The target is an HTH araC/xylS-type domain-containing protein from Niastella.

Target sequence: MKRSTTLSVQDINRVQEAAQILARHLSQDITIKELAGLVLLSEKKLKLGFKHEFEMGVHAYLRYIRLEKVKELLVQNKPLKAIAKESGFKSESGLSKTFKKVVGVTPGEWKTRYEQLDRVI

Starting antibody Fv, with the heavy chain (HC) and light chain (LC) each numbered sequentially: VH: EVQLVESGGGLVQPGGSLRLSCAASGFRIKFHYIHWVRQAPGKGLEWVASISGLFDFSSYADSVKGRFTISADTSKNTAYLQMNSLRAEDTAVYYCARLDSGSDSLDFYFDYWGQGTLVTVSS VL: DIQMTQSPSSLSASVGDRVTITCRASQSIGNDLAWYQQKPGKAPKLLIYSASSLESGVPSRFSGSRSGTDFTLTISSLQPEDFATYYCQQHYNGPPGRTFGQGTKVEIK

Structure prediction before any mutation:
């Protein structure tokens, strides 16, 4: 019989808890092993659960929520240096390169476009 | 398993409008980029537009900016390309393609393509 | 922004030949280059990503390599089903972040 991994309702709830832990601790370098331990899942189930719930790897999910935090802080007019620190990026340069590669424009370009669209008072 | 199906192509006069659809199955479009790439008869591939619900962002090639609008309906798992003010040079097969932005490795290539839908803008 | 210059624009070859196609980036893109195969009337099909990684189900006669900003697709022994047009695509960035080469048509001699 072919062995497979299935996710219970409890496993799915623990995956959601893992996502919340990442969101509350954006600047921390939590490993997959540590995160799985915190929510009482195996690493395999944690990885499968993230793919199932978010269609992302765990690292891709963390990158996503960090970039969302960057967007939030850009709207608050924080300097890019502070944004990198608060969102968990090691440097302004690393933030800008990742943001452009994933989002498709620089943080400054994104902010300018956001302000133009969002200013429909 | 993963499938993209374009529809809505056809013959249209210059200045006309057309709306293309890209129906996705086997994945949820809200977690990925969907791109439109076109190919004029006998010519190479040209990127047209992209959308991601995940990052709430869309972008356009300069040649179509202001005339084309990309959108998505996550409840129907379908992306759209609204094409207005069509020109003869917009004549092409239009493909939709998935970019898997959920990869840990930041490898942003087009892993799945639809079959294409032909748009002909006759003079 | 990043321009991809692909050469040759076409070539003629016989079954069994070793075929080499080159793509040059206008600036450093690391290994962020993909190769696609397109047959007439069909959508492009991914062959290689990240310069040298073979996509699942692609025959091992296809390989990719990089030297600086020069990228090479090699078909070690050309087969009848390999007569097609090949495109490179950078996936590093560019306006708007993904740019194709102009294509190379591989034709029967």
């Amino acid at each position: 019989m072919k062995r497979s991994t299935t996710l219970s309702v409890q496993d799915i709830n623990r995956v959601q808890e893992a996502a919340q832990i990442l969101a509350r601790h954006l600047s921390q370098d939590i490993t997959i092993k540590e995160l799985a331990g915190l929510v009482l899942l195996s690493e395999k189930k944690l990885k499968l659960g993230f793919k199932h719930e978010f269609e992302m790897g765990v690292h891709a999910y963390l990158r996503y929520i960090r970039l969302e935090k960057v967007k939030e802080l850009l709207v608050q007019n924080k300097p890019l240096k502070a944004i990198a620190k608060e969102s968990g990026f090691k440097s302004e340069s690393g933030l800008s390169k990742t943001f452009k590669k994933v989002v498709g424009v620089t943080p400054g370009e994104w902010k300018t476009r956001y302000e133009q669209l969002d200013r429909v008072i | 398993e993963v499938q993209l199906v374009e529809s809505g192509g056809g013959l249209v006069q210059p200045g006309g409008s057309l709306r293309l659809s890209c129906a996705a199955s086997g994945f949820r479009i809200k977690f990925h980029y969907i791109h439109w790439v076109r190919q004029a008869p006998g010519k190479g591939l040209e990127w047209v537009a992209s959308i991601s619900g995940l990052f709430d962002f869309s972008s356009y090639a300069d040649s179509v900016k202001g005339r084309f609008t990309i959108s998505a309906d996550t409840s129907k798992n379908t992306a759209y390309l609204q094409m207005n003010s069509l020109r003869a040079e917009d004549t092409a097969v239009y493909y939709c393609a998935r970019l898997d932005s959920g990869s840990d490795s930041l490898d942003f290539y087009f892993d799945y393509w639809g079959q294409g839908t032909l748009v002909t803008v006759s003079s | 922004d990043i321009q991809m210059t692909q050469s040759p624009s076409s070539l003629s070859a016989s079954v069994g030949d070793r075929v080499t196609i080159t793509c040059r980036a206008s600036q450093s893109i690391g290994n962020d280059l993909a190769w696609y195969q397109q047959k007439p009337g069909k959508a492009p099909k991914l062959l290689i990503y990240s310069a040298s990684s073979l996509e699942s189900g692609v025959p091992s006669r296809f390989s990719g390599s990089r030297s600086g900003t020069d990228f090479t697709l090699t078909i070690s022994s050309l087969q009848p089903e390999d007569f097609a047009t090949y495109y490179c695509q950078q996936h590093y960035n560019g306006p708007p972040g993904r740019t194709f080469g102009q294509g190379t048509k591989v034709e029967i001699k």

All structures and binding effects here are computed, not measured, and may be mistaken.

## HC position 58

Threonine in place of HC Ser58, in CDR-H2, leaves predicted affinity about level. The backbone hydrogen bond to target Arg113 survives, while the side-chain one disappears. HC Leu106 gains a backbone hydrogen bond to target Lys101, which may offset the loss. The starting design remains the current lead.

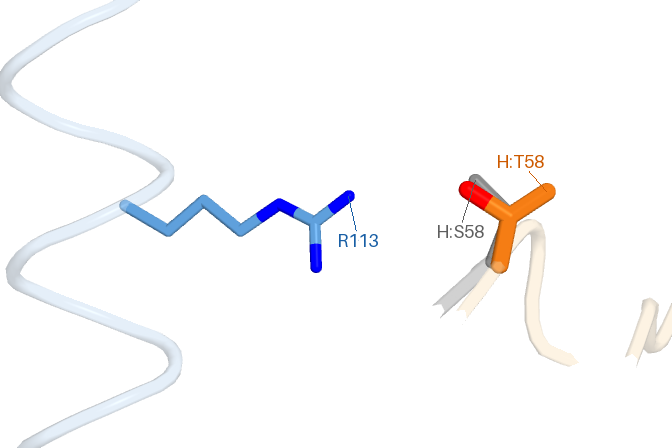
Threonine (orange) in place of HC Ser58 (gray), beside target Arg113 (blue). Throughout, dashed lines are the polar contacts of just the one model drawn; the description keeps to bonds found in a majority of the models.

## HC position 104

With glutamine in place of HC Asp104, in CDR-H3, predicted affinity falls sharply. The aspartate rests against target Gly57 and His59, hydrogen-bonds to the backbone of His59 and Ala60, and binds Arg63 through its own backbone. The variant cannot be placed reliably on the target and is dropped. A short, charged side chain may suit this stretch of backbone better than a longer, neutral one.

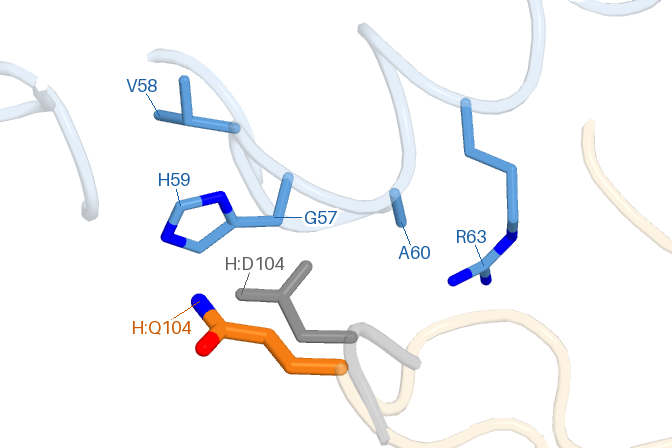
Glutamine in place of HC Asp104, with target Gly57, Val58, His59, Ala60 and Arg63.

## HC position 53

Leucine in place of HC Gly53, in CDR-H2, is expected to help. Neither residue keeps contact with the target, though HC Leu106 gains a backbone hydrogen bond to target Lys101. The contacts leave the gain largely unexplained; leucine may steady its loop. This variant becomes the current lead.

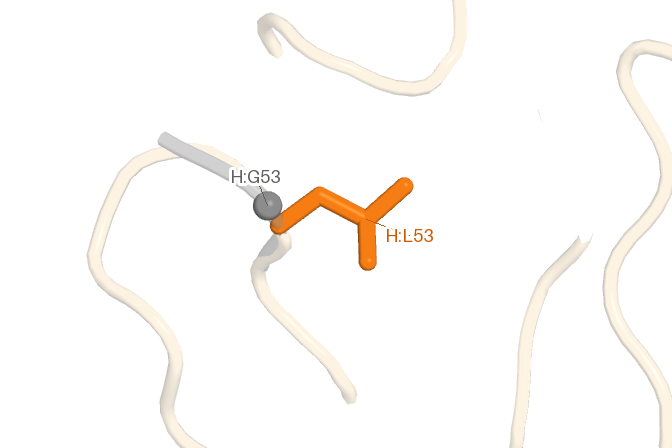
Leucine in place of HC Gly53, with no target residue close enough to draw.

## HC position 102

Predicted affinity rises with proline in place of HC Gly102, in CDR-H3. The glycine's backbone hydrogen bond to target Gly57 is lost, as are HC Asp104's packing against that residue and HC Leu106's bond to target Lys101. Proline has no lasting target contact, so the benefit may come from a stiffer loop. It joins HC Leu53 in the current lead.

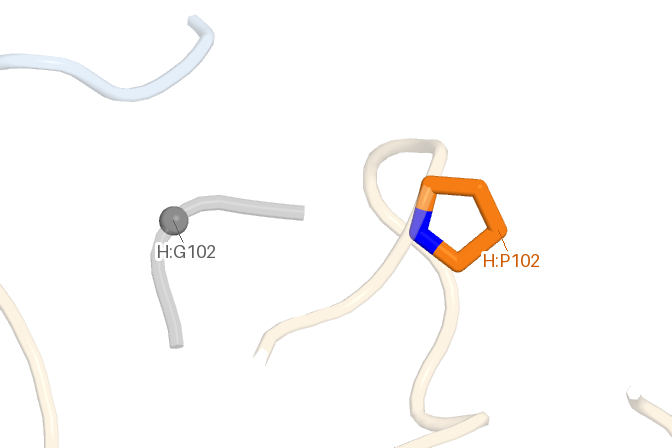
Proline in place of HC Gly102, with the old binder laid onto the new pose and no target residue near enough to show.

## HC positions 57 and 104

Proline in place of HC Phe57 (CDR-H2), together with asparagine in place of HC Asp104, is expected to hurt badly. In the current lead, the phenylalanine lies against target Val103, Val105, Trp110 and Arg113, and the aspartate meets target His59 and Arg63. No dependable binding geometry emerges for the variant. Losing the ring, the charge or both could be responsible, and neither mutation is kept.

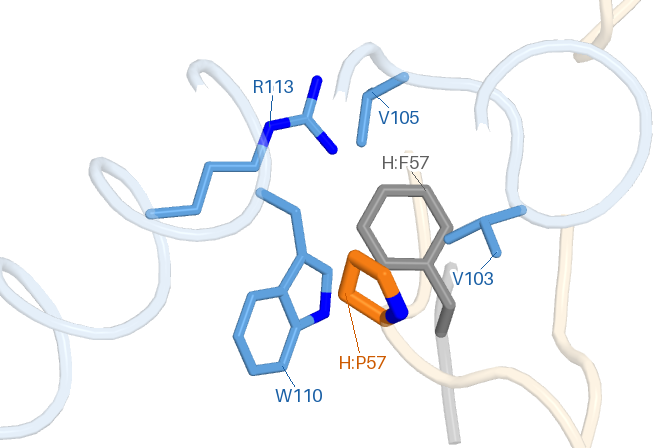
Proline in place of HC Phe57, with target Val103, Val105, Trp110 and Arg113.

## HC position 54

Isoleucine in place of HC Leu54, in CDR-H2, lowers predicted affinity. Leucine touches target Met56 and Tyr64, whereas isoleucine reaches only Tyr64. Branching closer to the backbone probably fits this hydrophobic surface less well, and leucine stays.

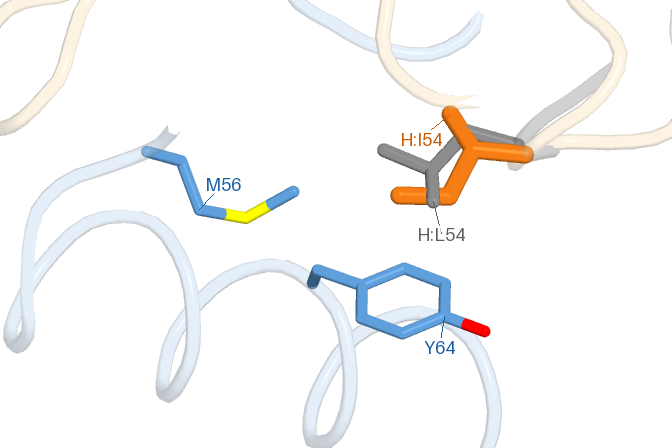
Isoleucine in place of HC Leu54, beside target Met56 and Tyr64.

## HC position 106

Threonine in place of HC Leu106, in CDR-H3, makes little difference to predicted affinity. It retains the packing against target Arg63 and Lys101 and adds Val102. HC Ser105 gains a backbone hydrogen bond to target Arg63, and HC Asp107 a salt bridge to target Lys101. The site appears to tolerate a smaller, polar residue, but the extra contacts bring no clear gain and the current lead stands.

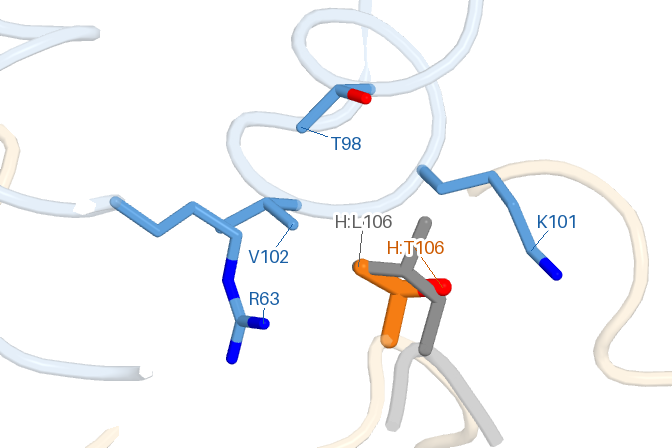
Threonine in place of HC Leu106, with target Arg63, Thr98, Lys101 and Val102.

## HC position 104, serine

Predicted affinity falls steeply with serine in place of HC Asp104. The contacts with target His59 and Arg63 vanish, and serine forms no stable ones of its own. Since both longer and shorter neutral residues fare poorly, the carboxylate itself probably matters. Aspartate is retained.

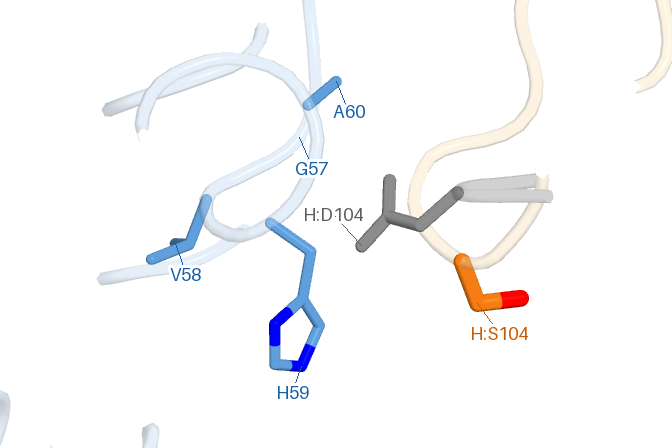
Serine in place of HC Asp104, with target Gly57, Val58, His59 and Ala60.

## HC position 27

Arginine in place of HC Phe27, in CDR-H1, is expected to hurt. Phenylalanine only grazes target Glu55; arginine lies against it more fully, but without a salt bridge. Meanwhile HC Phe55 loses contact with target Val103. An aromatic residue here often supports the loop's fold, which may explain the cost. The mutation is discarded.

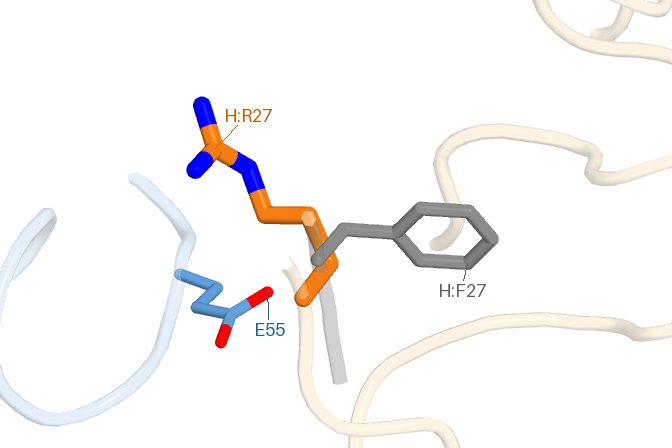
Arginine in place of HC Phe27, beside target Glu55.

## HC positions 59 and 108

This variant has threonine in place of HC Ser59 (CDR-H2) and tyrosine in place of HC Phe108 (CDR-H3), and its predicted affinity falls. Position 59 just brushes target Arg113 either way, while the tyrosine keeps the contact with target Val102 and adds Lys101. These contacts do not account for the decline, and neither mutation can be singled out. Both are set aside.

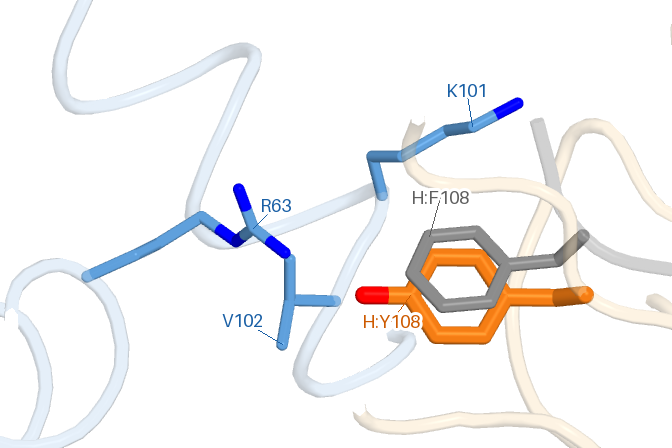
Tyrosine in place of HC Phe108, with target Arg63, Lys101 and Val102.

## HC position 31

Glycine in place of HC Phe31, in CDR-H1, causes a large fall in predicted affinity. The ring sits against target Phe54 and Glu55, and without it the modelled placement of the antibody becomes uncertain. Glycine removes that packing surface and may also loosen the loop. The current lead keeps phenylalanine.

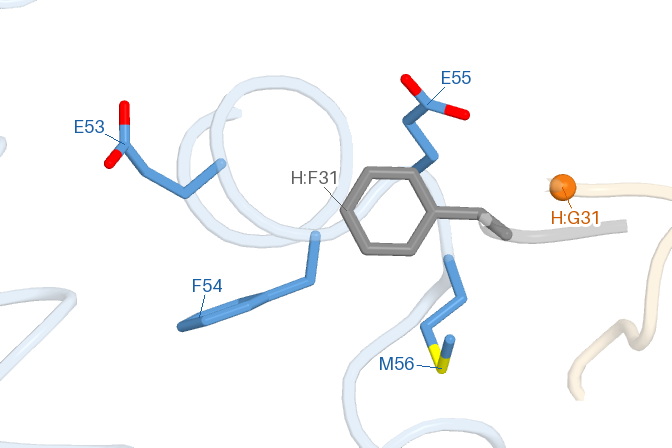
Glycine in place of HC Phe31, with target Glu53, Phe54, Glu55 and Met56.

## HC position 57

Serine in place of HC Phe57 is expected to hurt. Packing against target Val103, Val105, Trp110 and Arg113 gives way to a hydrogen bond with the Val103 backbone, and HC Phe55 also loses its hold on that valine. The polar bond seems a poor trade for covering a largely hydrophobic patch, so the mutation is not adopted.

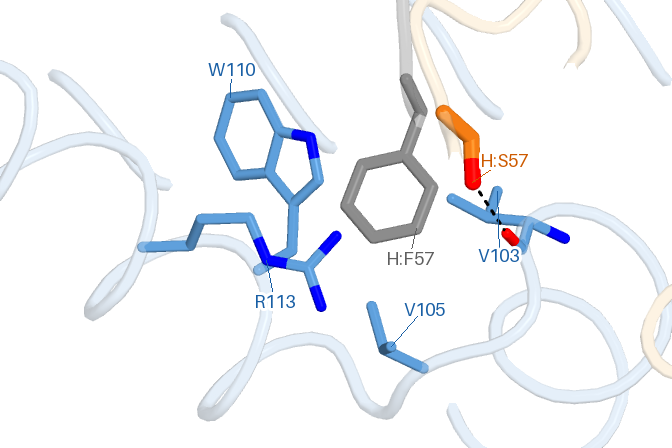
Serine in place of HC Phe57, with target Val103, Val105, Trp110 and Arg113.

## HC positions 30 and 110

With arginine in place of HC Lys30 (CDR-H1) and tyrosine in place of HC Phe110 (CDR-H3), predicted affinity rises. Neither position engages the target consistently, before or after. The effect is presumably indirect and cannot be assigned to either mutation alone. Both enter the current lead.

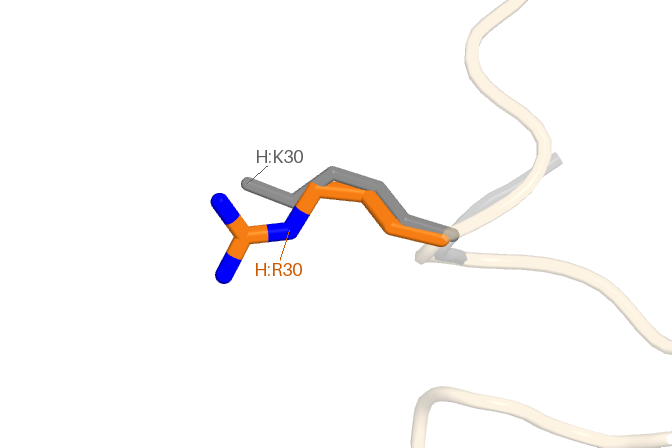
Arginine in place of HC Lys30, with no target residue within drawing range.

## HC positions 55 and 107

Tryptophan in place of HC Phe55 (CDR-H2), paired with asparagine in place of HC Asp107 (CDR-H3), is expected to hurt considerably. Tryptophan preserves the packing against target Tyr64, Leu67, Val102 and Val103 and the backbone hydrogen bond to Lys71. Asparagine gives up the aspartate's slight contact with target Lys101.

Elsewhere, HC Tyr33 loses its hydrogen bond to the target Val103 backbone, and HC Asp104 loses its bond to the target Gly57 backbone and its contact with target Ala60. HC Ser103 gains a backbone bond to target Arg63, and HC Phe108 meets target Lys101. Either the bulkier ring or the lost charge might shift the fit, and neither mutation is kept.

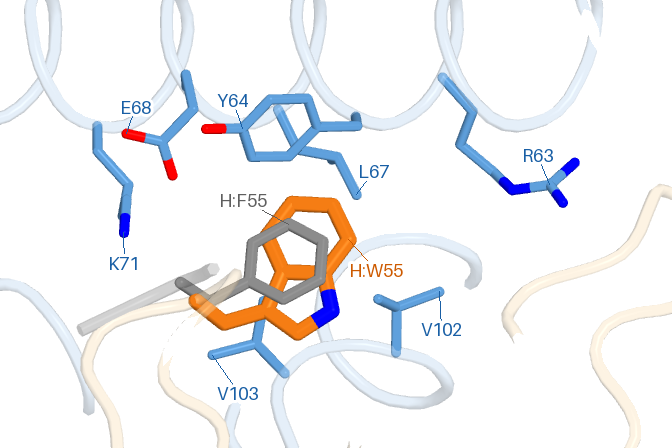
Tryptophan in place of HC Phe55, with target Arg63, Tyr64, Leu67, Glu68, Lys71, Val102 and Val103.

## Best design and target preferences

The best design carries HC Arg30, Leu53, Pro102 and Tyr110. Its predicted affinity is far above the starting design's, with moderate confidence in the modelled interface.

Best design: VH: EVQLVESGGGLVQPGGSLRLSCAASGFRIRFHYIHWVRQAPGKGLEWVASISLLFDFSSYADSVKGRFTISADTSKNTAYLQMNSLRAEDTAVYYCARLDSPSDSLDFYYDYWGQGTLVTVSS VL: DIQMTQSPSSLSASVGDRVTITCRASQSIGNDLAWYQQKPGKAPKLLIYSASSLESGVPSRFSGSRSGTDFTLTISSLQPEDFATYYCQQHYNGPPGRTFGQGTKVEIK

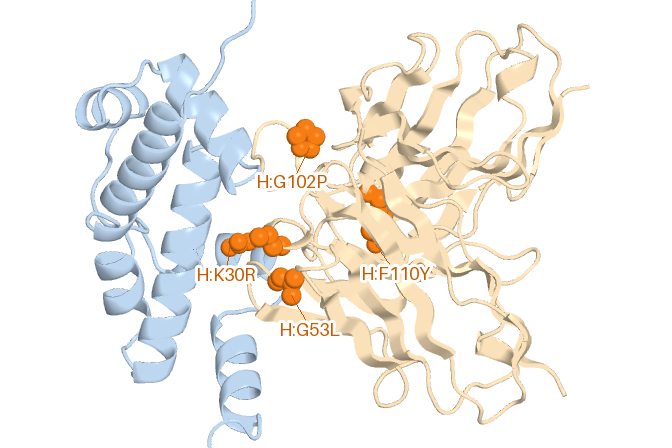
The whole final complex, with the target pale blue, the binder pale orange and side chains that differ from the start as orange spheres.

The predictions favor aromatic rings at HC 31, against target Phe54 and Glu55, and at HC 57, over target Val103, Val105, Trp110 and Arg113. They prefer leucine at HC 54, reaching target Met56 and Tyr64, and aspartate at HC 104, beside the target backbone around Gly57 to Ala60. HC Phe55 and Phe108 add hydrophobic packing around target Val102, though neither is varied alone. Salt bridges from HC Arg28 to target Glu55 and from LC Asp32 to target Lys101 persist but are untested. HC 58 and 106 tolerate threonine.

The predicted gains all come from positions with no steady target contact in the best design, possibly through loop shape. The predictions argue against neutralizing HC Asp104, removing the rings at HC 27, 31 or 57, or assuming that an added contact means tighter binding.